User: What surface does this minibinder cover on its target, a DUF4399 domain-containing protein from Pseudomonadota?

Target: MTRRLALTLSGALFGALLTLPAAAADRTKAPEGARVYIISPADGAVVSSPVTVLFGAEGIGVAPAGVDKPKTGHHHLIIDADVPPLDEPIPSDAHHRHFGGGQTQATIDLPPGKHRLFLMMGDMNHMPFDPPVMSQPITITVK

Starting binder: EERYRFLYFTAADGYFRAYDIWRYVEFYYRRAGLPVPPPPPPAPPNSPEFREFLRQLEEYGVRYREEGDRLFVRIRVQ

Computed backbone of the complex, before any changes:
Amino acid sequence: MTRRLALTLSGALFGALLTLPAAAADRTKAPEGARVYIISPADGAVVSSPVTVLFGAEGIGVAPAGVDKPKTGHHHLIIDADVPPLDEPIPSDAHHRHFGGGQTQATIDLPPGKHRLFLMMGDMNHMPFDPPVMSQPITITVK
Amino acid sequence: EERYRFLYFTAADGYFRAYDIWRYVEFYYRRAGLPVPPPPPPAPPNSPEFREFLRQLEEYGVRYREEGDRLFVRIRVQ
Repeated sequence: MTRRLALTLSGALFGALLTLPAAAADRTKAPEGARVYIISPADGAVVSSPVTVLFGAEGIGVAPAGVDKPKTGHHHLIIDADVPPLDEPIPSDAHHRHFGGGQTQATIDLPPGKHRLFLMMGDMNHMPFDPPVMSQPITITVK
Repeated sequence: EERYRFLYFTAADGYFRAYDIWRYVEFYYRRAGLPVPPPPPPAPPNSPEFREFLRQLEEYGVRYREEGDRLFVRIRVQ
């Protein structure tokens, strides 16, 4: 029997996989002792824009998004927003900045005023870990 | 009723590829029971392959707008 008939049968199996809802994929377990924190600026700091934010990580490796390595993630910086839904990819927008190159710092433009910042690690698929690996929030004032 | 997720990417925030955008589309489309577009080949930002992938996504109801080094993407989530 030719490969064409095998591809037809494979197409049915492939079609079944493609039609399944993206249900209940287990979230990546957080490495034991994993934590992140904002090294700078300090909570309560008064700064000028652009703002350089230094990201700290302990107990977890920093890798680019899409790298399939255990115990690694990449930083997301959350600006003036609450903890995102933990069962969805961390958003990427003006309030949720995605550092998928494995950066451990970023320089960002912020308008004048008070801003609340915190970090959250995403796994290779931009998903929060289980439990989430996120920093304490800081509040800064941008002149 | 249709609902959307709006994404925003910029080179200043670091690396993003067609595959990274596709991961967001894949997640929401699978959850919503919509046909999932095929994954792109590896393609760096601003490559012809990256732009072609964005155009193919429009056939799946994804919309995008480019402004300088910024990319705005609208993904159907319901």

Advisor: It covers several loops and neighboring strands, including the target's E88 to A94 stretch, R97 to F99, and N125 to M127. The binder meets them with its first strand, a loop and its first helix. Residues named here from 65 upward are the target's, and lower ones are the binder's. Every structure is computed, and every outcome is inferred from those models without measurement.

User: Binder D20, in the first helix, rests against target H126. What does D20→L do?

Advisor: Predicted affinity falls sharply, and the mutant has no reliable placement on the target. Leucine is similar in size but nonpolar, so the site may need aspartate's charge or hydrogen bonding.

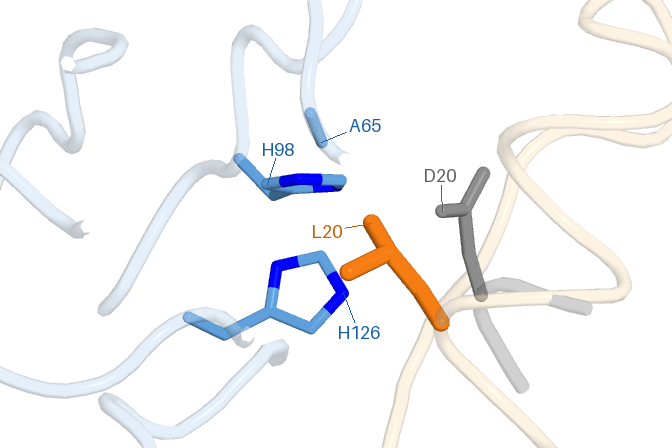
D20→L is overlaid on the earlier pose, with the old side chain gray, the new one orange, and target A65, H98 and H126 blue. Here and below, any dashes link polar atoms that lie close in one sampled model; the discussion ignores those that don't recur across predictions.

User: What about D13→E/R23→A? Loop residue D13 forms a salt bridge with target R97, touches F99 and makes a backbone hydrogen bond to Q103. Helix residue R23 hydrogen-bonds to N125.

Advisor: The pair is predicted to be beneficial and becomes the best design so far. E13 keeps the aspartate's contacts, and A23 still touches N125. Binder Y19 now meets A65 and hydrogen-bonds to N125, while D20 gains a hydrogen bond to H98. Removing the long arginine may let the helix settle closer, though neither mutation is tested alone.

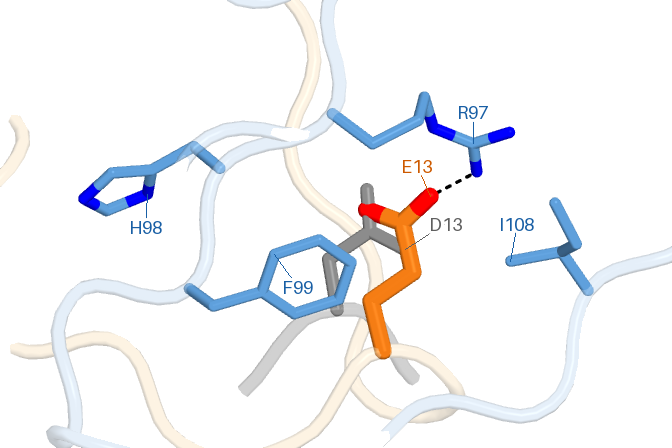
D13→E is shown with target R97, H98, F99 and I108.

User: On that background, what about R17→I/Y19→W/Y24→L? R17 hydrogen-bonds to the target's A65 backbone, and Y19 contacts A65, G66 and N125. Y24 lies against P89, S92 and H126 and hydrogen-bonds to the I90 backbone.

Advisor: This is predicted to impair binding severely, leaving no dependable pose. All three original side chains make hydrogen bonds, and losing them together may be too costly.

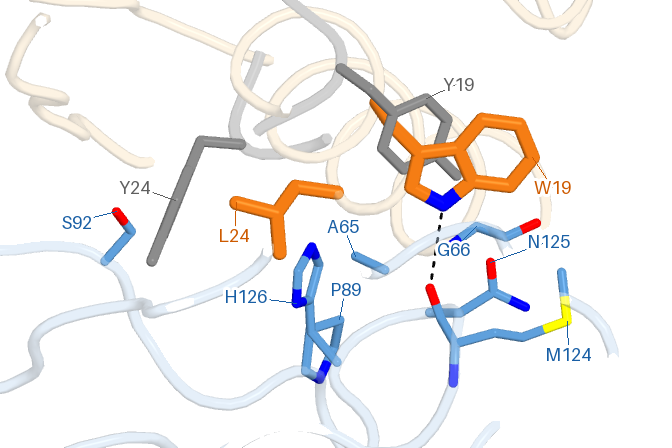
Y19→W and Y24→L appear among target A65, G66, P89, S92, N125 and H126.

User: Binder Y28, further along the helix, hydrogen-bonds to target E88. How does Y28→F fare?

Advisor: It is predicted to be neutral and is not kept. F28 rests against E88, while the D20 hydrogen bond to H98 and the Y24 contact with S92 disappear. The hydroxyl seems dispensable when the ring remains.

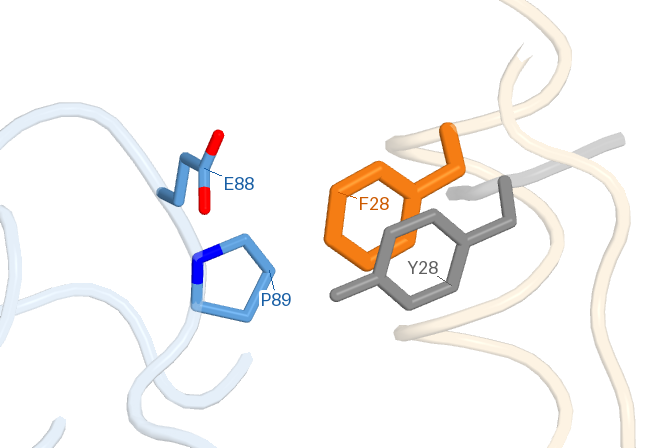
Y28→F is shown beside target E88 and P89.

User: And T10→E/Y24→L/Y28→E? Strand residue T10 has no lasting contact, while the tyrosines hydrogen-bond to target I90 and E88.

Advisor: Predicted affinity drops steeply, and no clear complex emerges. Glutamate at 28 could repel E88, and leucine lacks Y24's reach and hydroxyl, but their effects cannot be separated.

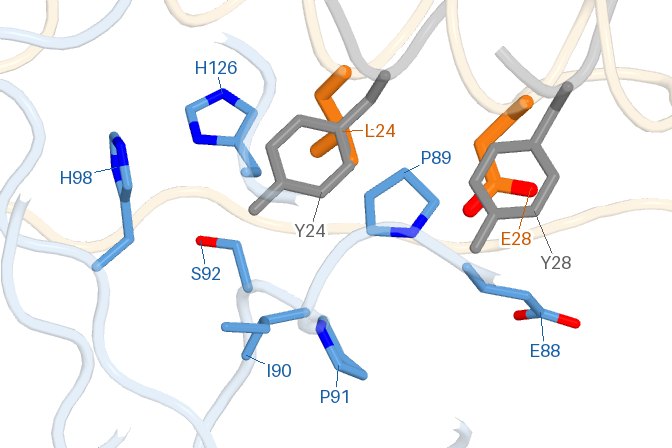
Y24→L and Y28→E are overlaid on the earlier pose near target E88, P89, I90 and H126.

User: What happens with L7→Y/Y8→M in the strand? L7 touches target S92, and Y8 pairs its backbone with S92 while contacting D93 and A94.

Advisor: Predicted binding is essentially unchanged, so the best design so far stays. Y7 touches S92, and M8 keeps the backbone bonds and D93 contact, though the A94 contact and E13's salt bridge are lost. Backbone pairing probably explains the tolerance, since it needs no particular side chain.

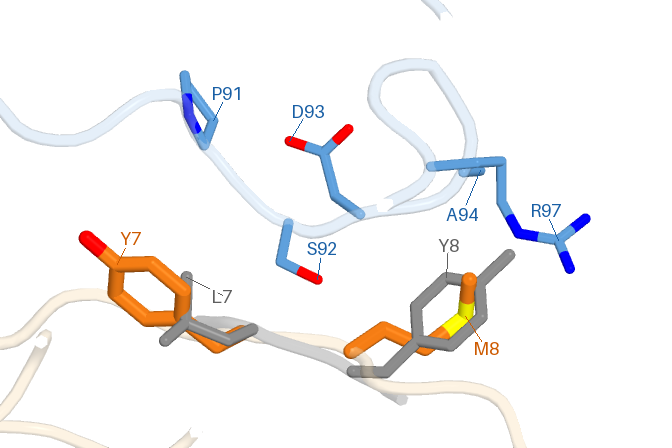
L7→Y and Y8→M appear with target P91, S92, D93, A94 and R97.

User: What about E13→D/Y19→A? E13 contacts target R97, F99 and Q103, while Y19 covers A65 and G66 and hydrogen-bonds to N125.

Advisor: The mutant is predicted to be strongly deleterious. The binder shifts, A19 makes no lasting contact, D20 loses its backbone bond to H126, and A23 leaves N125. D13 retains its bonds to R97 and Q103, so the missing tyrosine ring is the likelier cause.

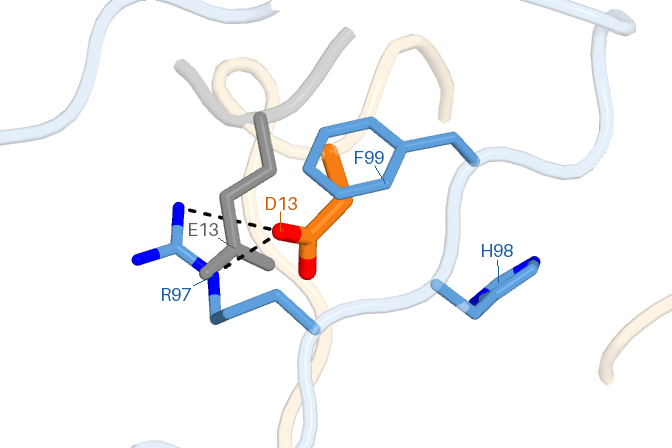
E13→D is shown near target R97, H98 and F99, with the old binder overlaid on the new pose.

User: How about L7→F/F27→Y/Y28→W? L7 touches target S92, F27 lies against E88, P89 and M127, and Y28 bonds to E88.

Advisor: A large loss of affinity is predicted, with the binder's position unresolved. The bulkier helix side chains may crowd the E88 loop, though no single mutation can be blamed.

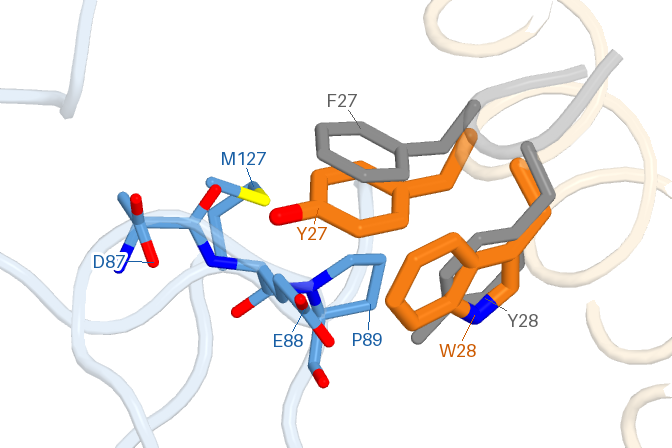
F27→Y and Y28→W are overlaid on the earlier pose beside target D87, E88, P89 and M127.

User: And L7→T/Y28→R, replacing the same neighbors of target S92 and E88?

Advisor: These are predicted to impair binding greatly. Arginine might be expected to pair with E88, but no trustworthy pose supports that. Losing the ring at 28 or the nonpolar bulk at 7 may outweigh any attraction.

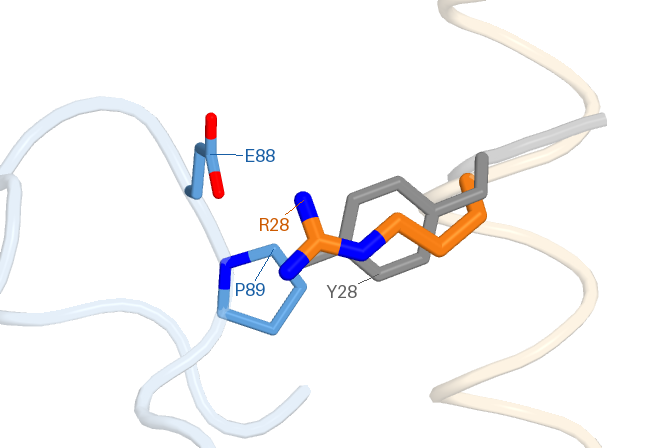
Y28→R is overlaid on the earlier pose next to target E88 and P89.

User: Binder D20 hydrogen-bonds to target H98 and has a backbone bond to H126. What does D20→H do?

Advisor: Predicted affinity falls. H20 keeps the H126 bond and touches A65, H98 and G100, but the H98 hydrogen bond goes, and binder R17 and Y19 lose hold of A65. The larger ring seems to fit at its neighbors' expense.

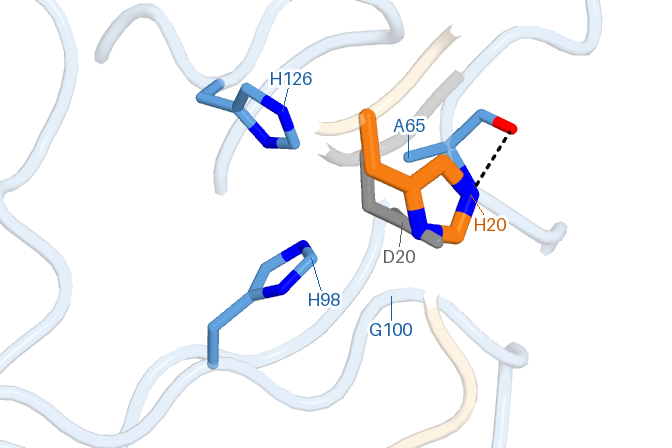
D20→H is shown among target A65, H98, G100 and H126.

User: What about D20→Q/R31→Y? D20 sits against the two target histidines, and helix residue R31 forms a salt bridge with E88.

Advisor: The combination is predicted to be highly deleterious and gives no credible docked arrangement. Both positions lose their charge, which plausibly weakens two separate anchors along the helix.

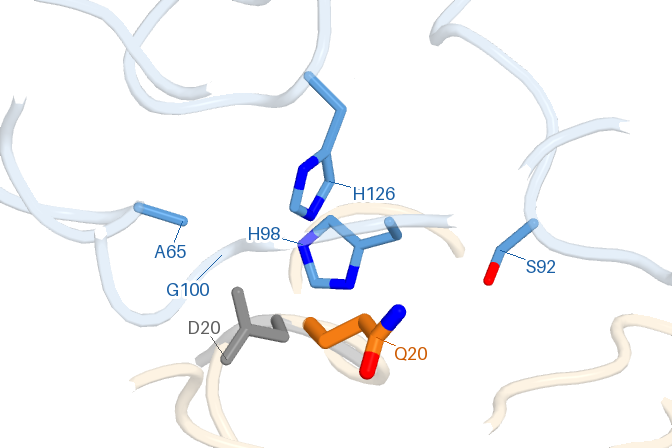
D20→Q is overlaid on the earlier pose amid target A65, S92, H98, G100 and H126.

User: And F9→S/Y19→Q? Strand residue F9 touches target S92 and H98, and Y19 meets A65, G66 and N125.

Advisor: Modelled affinity plunges, and the binder finds no settled position. Serine and glutamine can hydrogen-bond, but probably cannot replace the broad surfaces of two aromatic rings.

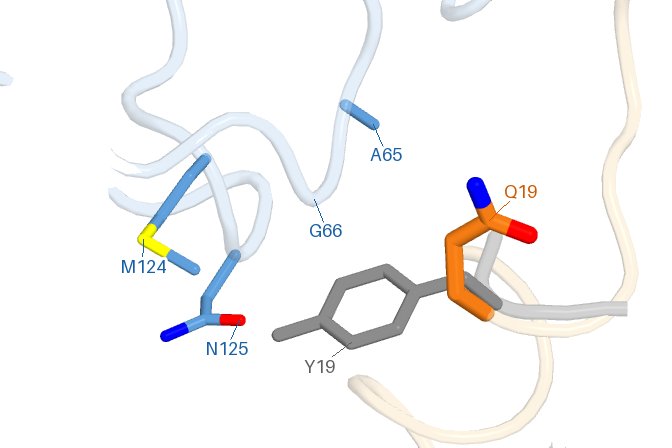
Y19→Q is overlaid on the earlier pose by target A65, G66, M124 and N125.

User: How does R5→Y/D20→N fare? Strand residue R5 forms a salt bridge with target E88, and D20 contacts H98 and H126.

Advisor: It is predicted to weaken binding severely, with no reliable interface to inspect. Asparagine nearly matches aspartate's shape, hinting that charge matters at 20, but losing R5's salt bridge could also be responsible.

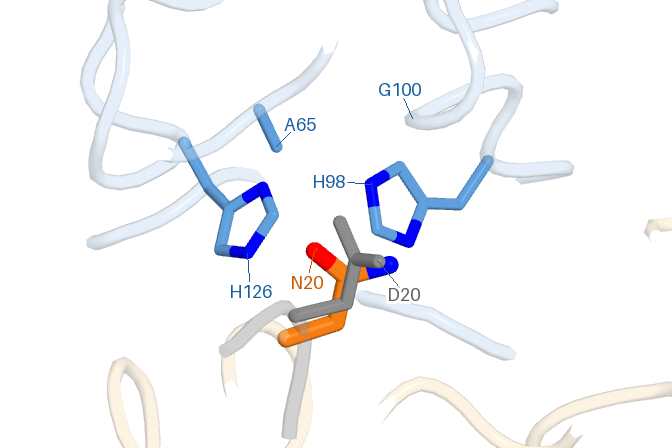
D20→N appears with target A65, H98, G100 and H126.

User: What about R5→M/E13→H/Y24→K? R5 and E13 pair with target E88 and R97, while Y24 sits among P89, S92 and H126.

Advisor: Predicted affinity falls a long way, and the pose is uncertain. Two salt bridges are removed, and a charged lysine probably suits the tyrosine's site poorly.

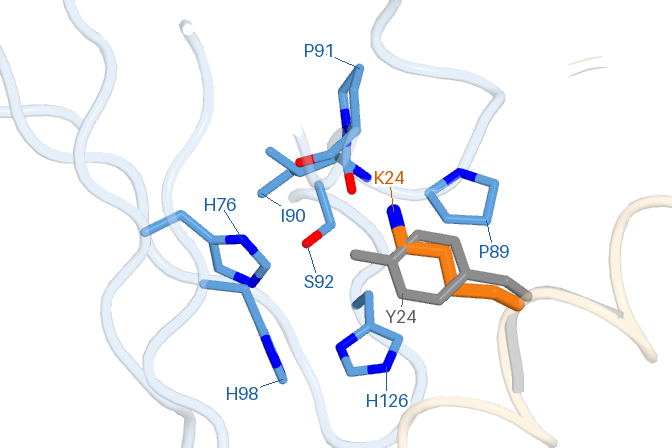
Y24→K is overlaid on the earlier pose near target H76, P89, I90, S92, H98 and H126.

User: What does E13→R do alone, given E13's contacts with target R97, F99 and Q103?

Advisor: The charge reversal is predicted to be neutral and is not carried forward. R13 has no stable contact, but binder T10 gains a hydrogen bond to R97 and D20 touches G100. These may compensate, suggesting that the salt bridge is optional.

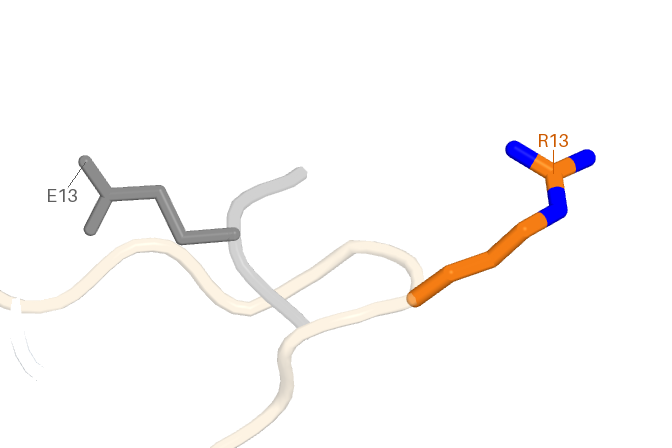
E13→R is shown with the old binder overlaid on the new pose and no target residue near enough to draw.

User: And Y8→E? Y8 pairs with the target's S92 backbone and touches D93 and A94.

Advisor: Predicted affinity rises, making this the best design so far. E8 keeps the backbone bonds and D93 contact but leaves A94, and binder Y28 gains contact with P89. A subtle repositioning may help, though the contacts do not clearly explain the gain.

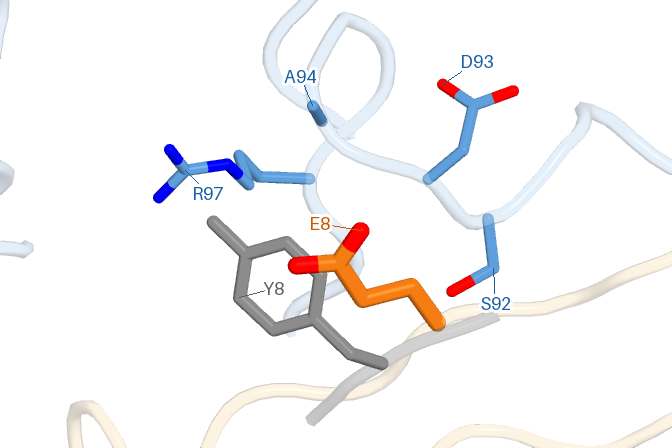
Y8→E is shown with target S92, D93, A94 and R97.

User: With E8 in place, what about Y15→P/F16→Y/E59→R? The first two sit in the binder's loop and the third in its second helix, all without lasting target contacts.

Advisor: Together they are predicted to improve binding, and all are kept. P15 only grazes target G101 and Q103, Y16 and R59 make no persistent contact, and D20 packs less against H126. Proline might stiffen the loop, but the contacts offer little explanation and the credit cannot be divided.

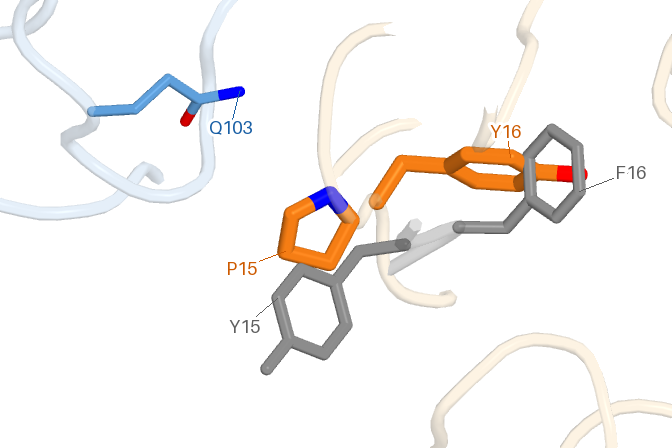
Y15→P and F16→Y appear near target Q103.

User: Which design is best overall?

Advisor: The one carrying Y8→E/D13→E/Y15→P/F16→Y/R23→A/E59→R. Its predicted binding is far better than the starting design's, and its interface is modelled with confidence.

Final binder: EERYRFLEFTAAEGPYRAYDIWAYVEFYYRRAGLPVPPPPPPAPPNSPEFREFLRQLERYGVRYREEGDRLFVRIRVQ

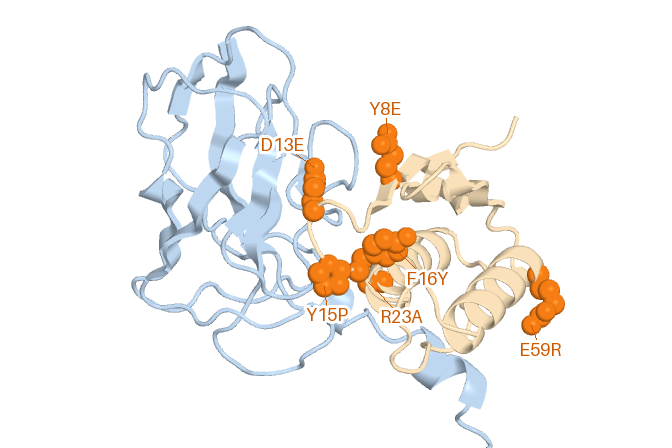
The final complex shows the target in pale blue and the binder in pale orange, with side chains that differ from the start as orange spheres.

User: What does this target want from a binder?

Advisor: The predictions favor a helix with an aromatic face: Y19 against target A65, G66 and N125, Y24 between P89 and H126 with a hydrogen bond to I90, and F27 against P89 and M127. Tyrosine or phenylalanine serves at 28. Aspartate is preferred at 20, beside target H98 and H126, where both single replacements lower predicted affinity. Binder R5 and R31 supply positive charge around target E88, and a small residue fits at 23.

Along the strand, the models favor backbone pairing with target S92, with glutamate the best residue tried at 8 and F9 packed alongside. Position 13 tolerates either charge, and P15, Y16 and R59 are favored as a group.

The predictions argue against replacing D20, removing the rings at 9, 19 or 24, enlarging those at 27 and 28, or putting a charge at 28. Except for D20, those warnings rest on combined mutations, so they are less certain for any one position.